# Mutating a nanobody against a GntR family regulator

The site on this GntR family transcriptional regulator from Carnobacteriaceae posed a mixed chemical problem. Hydrophobic side chains lay among carboxylates and exposed backbone, much of it in loops, so a binder had to cover greasy surface without stranding polar groups. All the complexes here were modeled, and every outcome is a prediction rather than a measurement.

Target sequence: MFIEVETTSTIPIYTQLINQIKKAIVKRELTEGDYLPSVRILASDLSVNMHTVNKAYNLLTDEGILLKSNKGYTISPIENREATPELASEIQARLEEILVDAFVHECSEELITEWIAKISVKLRKGEE

Starting nanobody: EVQLVESGGGLVQAGGSLRLSCAASGRTDSIAWMGWFRQAPGKERTFVARIKLNNGYKYYADSVKGRFTISRDNAKNTVYLQMNSLKPEDTAIYYCAAMEYGLLRRSADYWGQGTQVTVSS

Computed backbone of the complex, before any changes:
Amino acid sequence: MFIEVETTSTIPIYTQLINQIKKAIVKRELTEGDYLPSVRILASDLSVNMHTVNKAYNLLTDEGILLKSNKGYTISPIENREATPELASEIQARLEEILVDAFVHECSEELITEWIAKISVKLRKGEE
Amino acid sequence: EVQLVESGGGLVQAGGSLRLSCAASGRTDSIAWMGWFRQAPGKERTFVARIKLNNGYKYYADSVKGRFTISRDNAKNTVYLQMNSLKPEDTAIYYCAAMEYGLLRRSADYWGQGTQVTVSS
Repeated sequence: MFIEVETTSTIPIYTQLINQIKKAIVKRELTEGDYLPSVRILASDLSVNMHTVNKAYNLLTDEGILLKSNKGYTISPIENREATPELASEIQARLEEILVDAFVHECSEELITEWIAKISVKLRKGEE
Repeated sequence: EVQLVESGGGLVQAGGSLRLSCAASGRTDSIAWMGWFRQAPGKERTFVARIKLNNGYKYYADSVKGRFTISRDNAKNTVYLQMNSLKPEDTAIYYCAAMEYGLLRRSADYWGQGTQVTVSS
């Protein structure tokens, strides 16, 4: 995948970067030990402020997704990314919010299960 | 410094196939990805496909998915683009590219000189 930004979105640009980097890891496009572009290189490619890219990289580092060294930023080993009980609980709470919204709009459990299967296949296979 | 040499372009009828090759030489140790871009007359160069050299992960432009296949031969430092079911809109100069990073849309670190592909109706 390419990283892109949508400047007209209500989603902050640094959040868009975080989500796309996480998606690349889930798809195995980025794997443990891979280098990301420097803050400067990525900011230039996207025509965005370096501060925005730096914020995204710092948040990913704080979350344990990236490792920072004198050579740049790399993807963390899997063990550094395993969910703590606290993080797992936070993910479950967000999932509950999504399910409430889906059920209020009369989406069945069967439909949601189909969505999960299709999304999971897409994320694991990528665009092969 | 890296040198990229493409081959395999030519003239083919719509529905036909071509296989492009790109041989890399020089200092290739920093290159994480190789791939292909194309430039139609009067248009900007656009992404076609790339492959991650260490694990074979592949990424395709939507316009070529299901028709084109990228592959590589590590022993020869060579990347291939198998182009099937060719259409007139596939007519372009095809450039081999080498990239340190796979996330960048607009740049590659090294380019070949290009090979012409012409698809007649």

Numbering is sequential along each chain, with no antibody scheme applied. Mutations were always in the nanobody, and each step was made on, and compared with, the best design so far.

At the start, the nanobody's Trp33 in CDR1 and Arg50, Lys52 and Tyr57 in CDR2 gathered around target Glu29. Framework Phe47 lay against target Phe2, while CDR3 reached target Ile3, Tyr35 to Pro37, and the helix bearing Ile41 and Asp45.

## Step 1: Tyr57 to Glu, Tyr101 to Pro, Leu104 to Pro

These mutations were predicted to impair binding severely, and the starting design stayed. Tyr57 had touched target Arg28 and Glu29, while Tyr101 and Leu104 in CDR3 had covered the target around Pro37. The variant could not be placed reliably, though prolines may have distorted the loop.

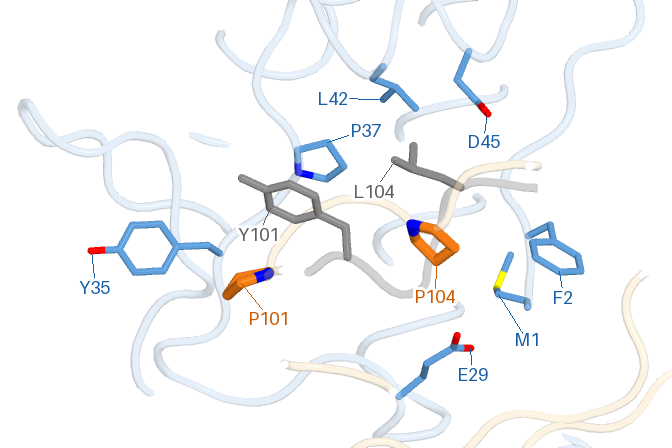
Leu104 to Pro and Tyr101 to Pro, laid onto the earlier pose near target Phe2, Tyr35 and Pro37, with old side chains gray, new ones orange and target residues blue. These views use one predicted model apiece and draw its polar contacts as dashes; the description keeps to bonds found in a majority of the models.

## Step 2: Tyr59 to His

Computed binding went up, making this the best design so far. The smaller, more polar ring in CDR2 rested against target Met1 and Phe2 just as tyrosine had, so the contacts did not explain the gain.

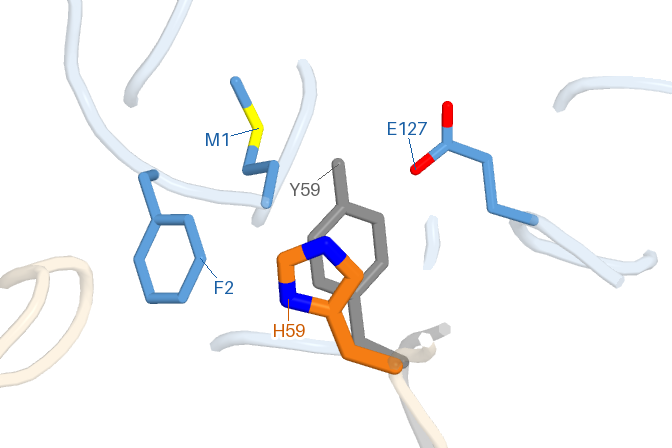
Tyr59 to His beside target Met1, Phe2 and Glu127.

## Step 3: Trp33 to Tyr, Arg50 to Tyr, Lys58 to His

The trio was expected to enhance affinity and was carried forward. Tyr33 added a hydrogen bond to target Glu29, which tryptophan had only leaned against. Tyr50 replaced arginine's salt bridge to Glu29 with a hydrogen bond, keeping its hold on target Phe2 and the Met1 backbone. Position 58 made no lasting contact either way.

Nearby, the nanobody's Asn55 gained a bond to the Glu29 backbone, while Lys52 lost one to target Thr31. Tyrosine plausibly suited this spot by offering a ring and a hydrogen-bond donor together, but the credit could not be divided.

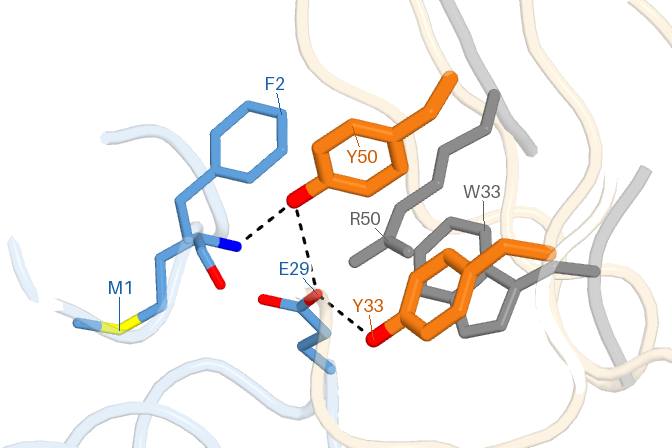
Arg50 to Tyr and Trp33 to Tyr with target Met1, Phe2 and Glu29.

## Step 4: Tyr101 to Gln

Glutamine was computed to be unfavorable and was dropped. The tyrosine had spread across target Tyr35, Leu36, Pro37 and Ile41, whereas glutamine reached only Pro37. A narrow polar chain was probably a poor cover for this hydrophobic patch.

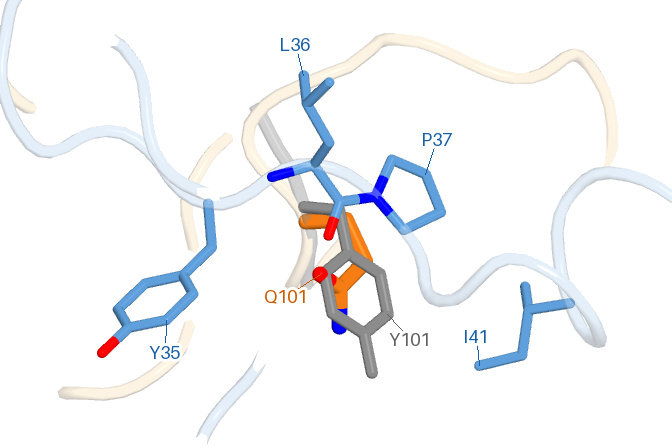
Tyr101 to Gln against target Tyr35, Leu36, Pro37 and Ile41.

## Step 5: Tyr101 to Ile

A large drop in computed binding ruled out isoleucine. It retained target Tyr35, Leu36 and Pro37 but missed Ile41, and the nanobody's Asn55 lost its bond to the target Glu29 backbone. Hydrophobicity alone seemed insufficient, although the contacts did not show why isoleucine fared worse than glutamine.

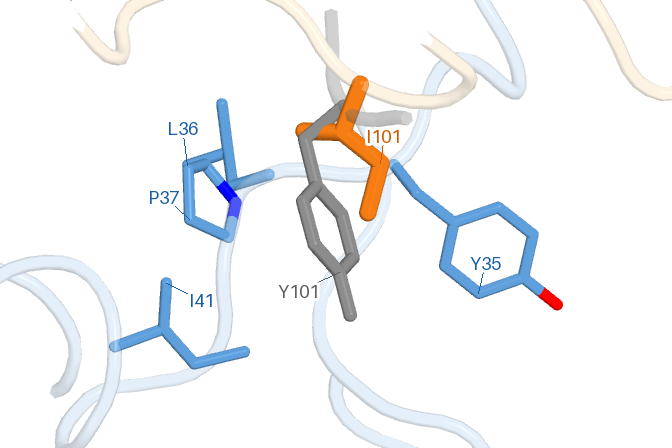
Tyr101 to Ile with target Tyr35, Leu36, Pro37 and Ile41.

## Step 6: Tyr101 to Glu, Leu104 to Phe, Ser107 to Met

This CDR3 combination was predicted to destabilize the complex and was set aside. Glu101 gave up target Tyr35 and Ile41. In the best design so far, Leu104 lay against target Met1 and Phe2 and paired its backbone with Ile3; Phe104 kept only Phe2. Met107 engaged target Asp45 more closely than serine had, apparently without compensating.

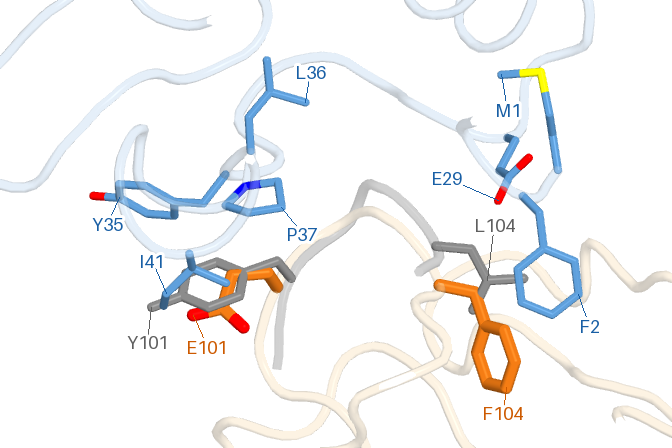
Tyr101 to Glu and Leu104 to Phe near target Met1, Phe2, Tyr35 and Pro37.

## Step 7: Tyr101 to Lys, Leu104 to Gln, Arg105 to Asn

Together these were expected to reduce affinity, and none was kept. Lys101 lost target Pro37 and Ile41, and Gln104 merely grazed the target. Arg105 had formed a salt bridge with target Asp45, whereas Asn105 turned to target Phe2 and the Ile3 backbone. Losing either hydrophobic cover or charge pairing could have been responsible.

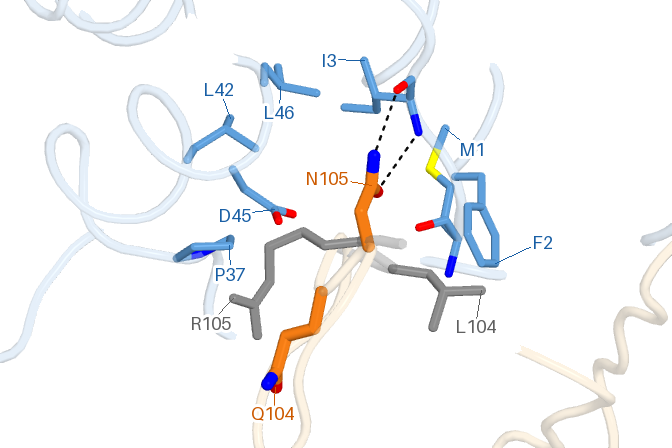
Arg105 to Asn and Leu104 to Gln among target Met1, Phe2, Ile3 and Asp45.

## Step 8: Tyr57 to Lys, Tyr101 to His

The pair was computed to be strongly unfavorable and was discarded. Lys57 still touched target Glu29 but exchanged tyrosine's backbone partner, target Gly126, for Lys27. His101 fell short of target Ile41. The nanobody's Tyr33 and Tyr50 also lost their bonds to the Glu29 side chain, suggesting a wider disturbance.

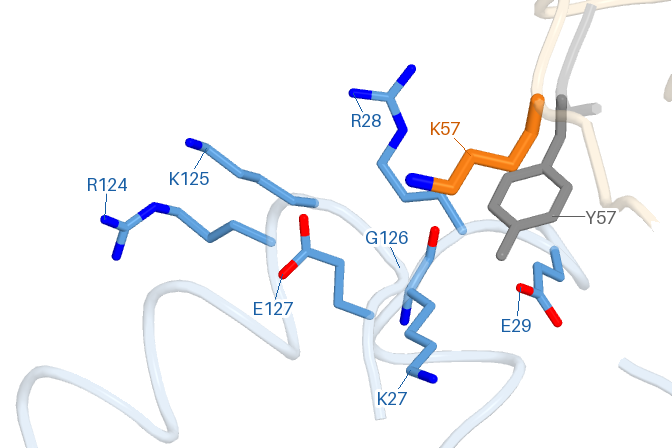
Tyr57 to Lys near target Lys27, Glu29 and Gly126.

## Step 9: Tyr33 to Lys, Leu103 to Tyr

Computed binding fell steeply, so the best design so far stood. Tyr33 had bonded to target Glu29, and Leu103 in CDR3 had nestled among target Ile3, Ile21 and Pro37. Tyrosine may have been too bulky for that hollow, but no dependable model of the complex emerged to show it.

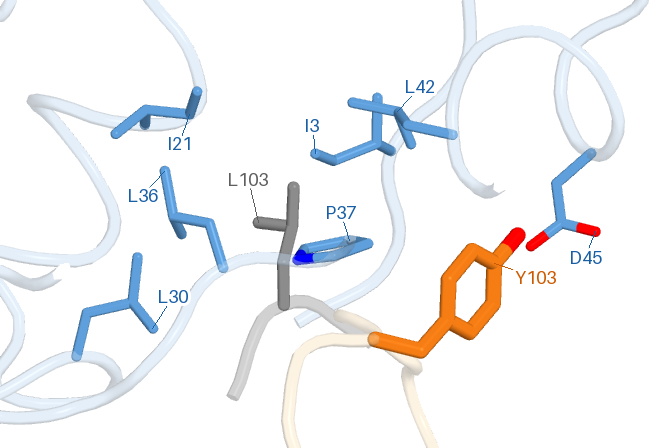
Leu103 to Tyr among target Ile3, Ile21, Leu36 and Pro37.

## Step 10: Tyr101 to Arg

Arginine was predicted to impair binding and was not adopted. It lay along target Tyr35 to Pro37 and added a hydrogen bond to the Leu36 backbone. However, it missed target Ile41, and the nanobody's Asn55 bond to target Glu29 disappeared. The new polar contact seemed a poor trade for an aromatic face.

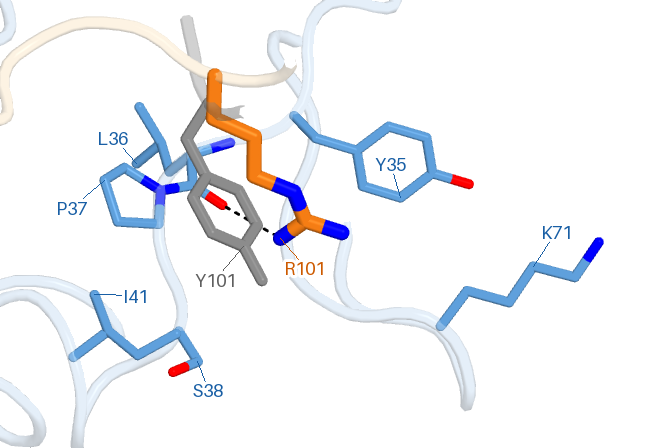
Tyr101 to Arg beside target Tyr35, Leu36, Pro37 and Ile41.

## Step 11: Met99 to Phe, Tyr101 to Phe

These mutations were predicted to stabilize the complex, giving a new best design so far. Phe101 preserved tyrosine's full coverage, including target Ile41, so the hydroxyl appeared dispensable. Phe99 in CDR3 brushed target Phe2, where methionine had made no steady contact. The nanobody's framework Phe37 also met Phe2, and its Arg105 settled against target Pro37 and Ile41. Closer hydrophobic packing was a likely cause, though neither mutation was tested alone.

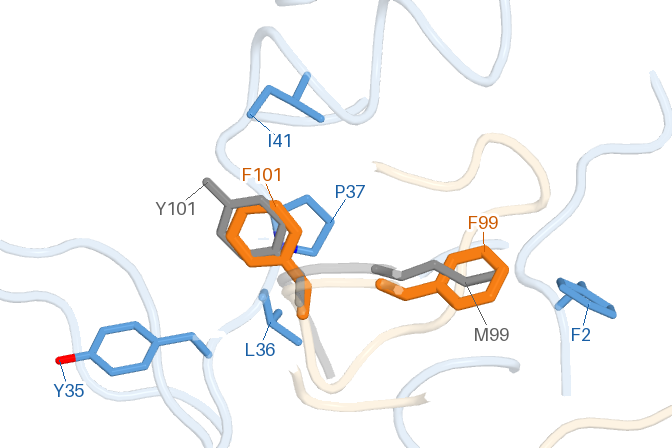
Tyr101 to Phe and Met99 to Phe with target Phe2, Tyr35, Pro37 and Ile41.

## Step 12: Tyr33 to Ala, Tyr50 to Ser, Phe99 to Lys

Affinity was expected to fall sharply, and the variant was abandoned. It removed the tyrosines bonded to target Glu29 and replaced a ring near target Phe2 with a charge. Its binding position was too uncertain for new contacts to be read.

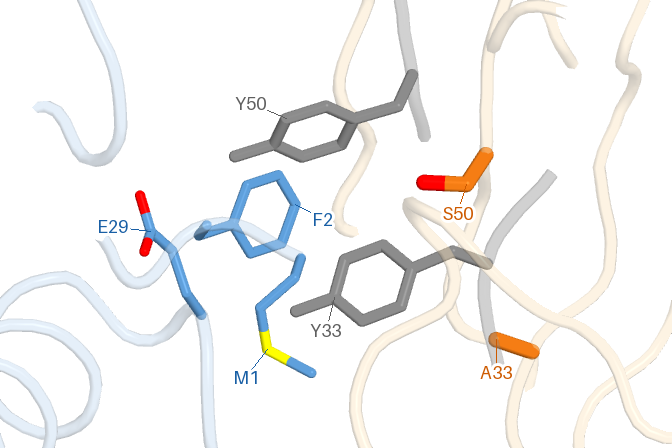
Tyr50 to Ser and Tyr33 to Ala near target Met1, Phe2 and Glu29.

## Step 13: Tyr50 to Ser, Arg106 to Lys

This pair was predicted to destabilize the complex greatly and was rejected. Tyr50 had linked target Met1, Phe2 and Glu29, but serine held none of them, and the nanobody's Tyr33 slipped off the Glu29 side chain. Lys106 in CDR3 stayed against Phe2 and gained a salt bridge to target Glu4, making the missing ring the likelier culprit.

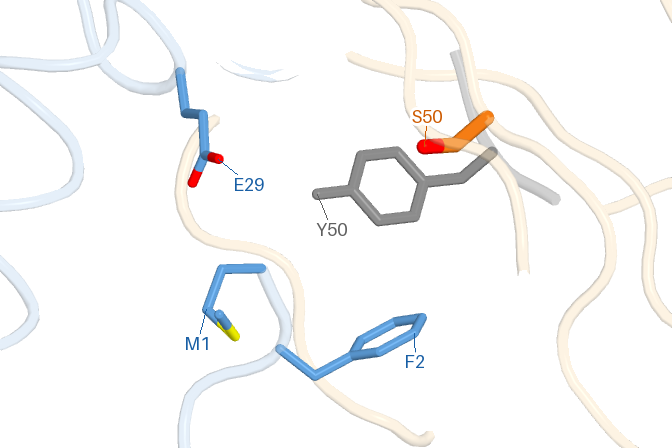
Tyr50 to Ser opposite target Met1, Phe2 and Glu29.

## Step 14: Tyr57 to Arg, Leu104 to Phe

Computed binding went far down, and neither mutation was retained. This time Phe104 reproduced leucine's contacts. Arg57 left target Glu29 and Gly126 and formed a salt bridge with target Glu127, but also approached the like charge of target Arg28. The nanobody's Tyr33 lost Glu29 too, so suspicion fell mainly on the arginine.

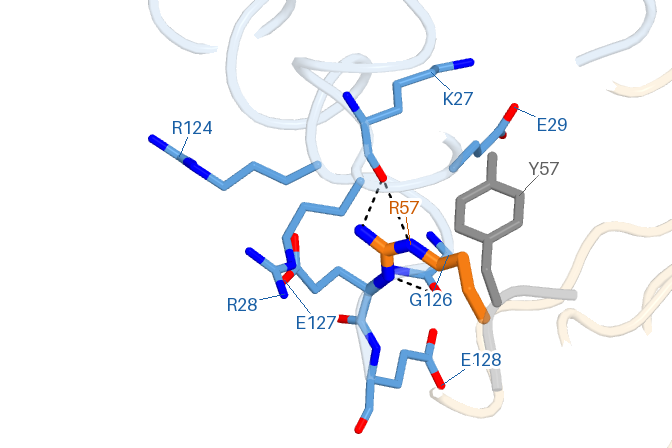
Tyr57 to Arg among target Arg28, Glu29, Gly126 and Glu127.

## Step 15: Leu104 to Ala, Arg105 to Leu

The double mutation was computed to be unfavorable and went no further. The residues roughly swapped partners: Ala104 moved from the target's N-terminus to Pro37 and Asp45, while Leu105 moved to target Phe2. This apparent shift in CDR3 removed position 104's backbone bond to target Ile3 and position 105's salt bridge to Asp45.

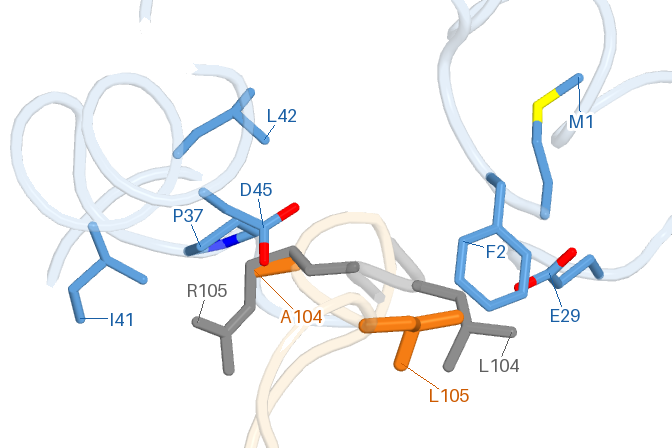
Arg105 to Leu and Leu104 to Ala with target Phe2, Pro37 and Asp45.

## Step 16: Asn54 to Ser, Tyr57 to Thr, Phe101 to Val

These were expected to reduce affinity greatly, leaving the best design so far unchanged. Ser54 in CDR2 lost asparagine's hydrogen bond to target Asp34, Thr57 touched only target Arg28, and Val101 missed target Ile41. The nanobody shifted and its Tyr33 left target Glu29, perhaps because several supports had been shortened at once.

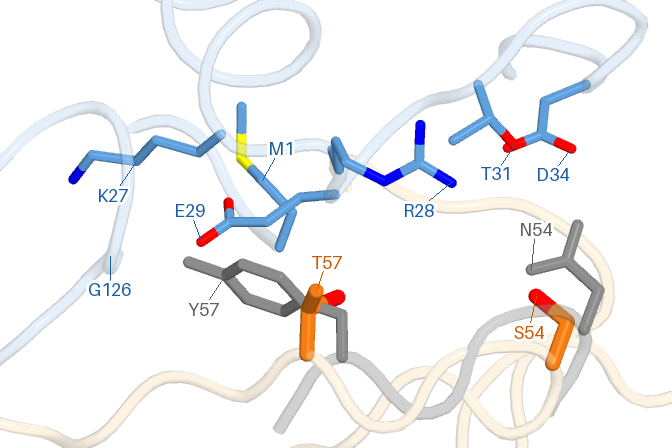
Tyr57 to Thr and Asn54 to Ser near target Arg28, Glu29 and Asp34.

## Step 17: Tyr50 to Trp, Arg106 to Tyr

Binding was predicted to be impaired, so both were dropped. Tyr106 lay against target Phe2 as arginine had. Trp50 still touched target Phe2 and Glu29 but lacked tyrosine's hydrogen bonds to Glu29 and the Met1 backbone. Position 50 therefore seemed to need a well-placed donor as well as bulk.

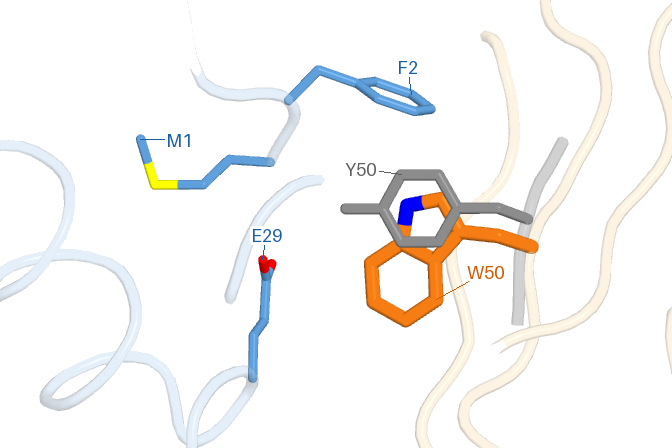
Tyr50 to Trp beside target Met1, Phe2 and Glu29.

## Step 18: Phe101 to Trp, Leu104 to Arg, Arg105 to Leu

The combination was computed to be highly unfavorable and was not kept. Trp101 covered the same patch as phenylalanine. Arg104, however, lost target Met1 and the Ile3 backbone bond, and Leu105 could not form a salt bridge with target Asp45. Those losses offered the readier explanation, without clearing tryptophan.

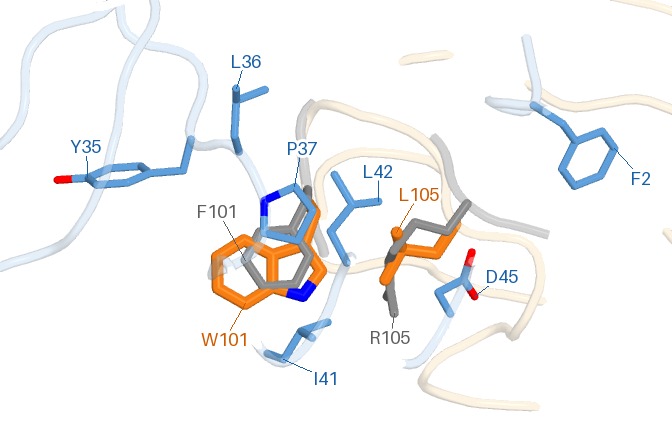
Arg105 to Leu and Phe101 to Trp with target Tyr35, Pro37, Ile41 and Asp45.

## What this target wants from a binder

The best design overall came from step 11 and carried Tyr33, Tyr50, His58, His59, Phe99 and Phe101. Its interface was modeled with confidence, and it was predicted to bind far better than the starting nanobody.

Final nanobody: EVQLVESGGGLVQAGGSLRLSCAASGRTDSIAYMGWFRQAPGKERTFVAYIKLNNGYHHYADSVKGRFTISRDNAKNTVYLQMNSLKPEDTAIYYCAAFEFGLLRRSADYWGQGTQVTVSS

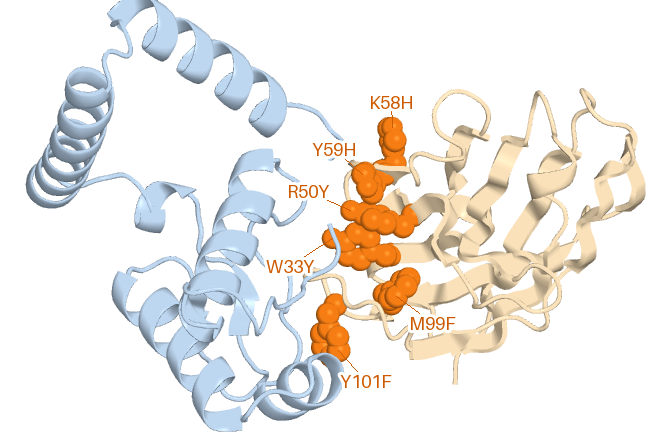
The whole final complex, with the target pale blue, the nanobody pale orange and side chains that differ from the start as orange spheres.

Around target Glu29, the predictions favored rings that also donate hydrogen bonds, with tyrosines at nanobody positions 33 and 50. Tyr57 lay alongside, while Lys52 and Asn54 engaged target Asp34. Target Phe2 was surrounded by the nanobody's Phe37, Phe47, Tyr50 and Leu104.

In CDR3, the predictions favored phenylalanine or tyrosine at 101, broad enough to span target Tyr35 to Pro37 and reach Ile41. The best design also kept leucine at 103 against target Ile3 and Ile21, leucine at 104 with its backbone paired to Ile3, and arginine at 105 opposite target Asp45.

The clearest thing to avoid was a polar, charged or branched aliphatic side chain at 101. Shrinking Tyr50, putting a charge at 57 and removing Arg105 also accompanied weaker predicted binding, though always alongside other mutations. A new salt bridge did not rescue predicted binding when the aromatic contacts around target Glu29 were lost.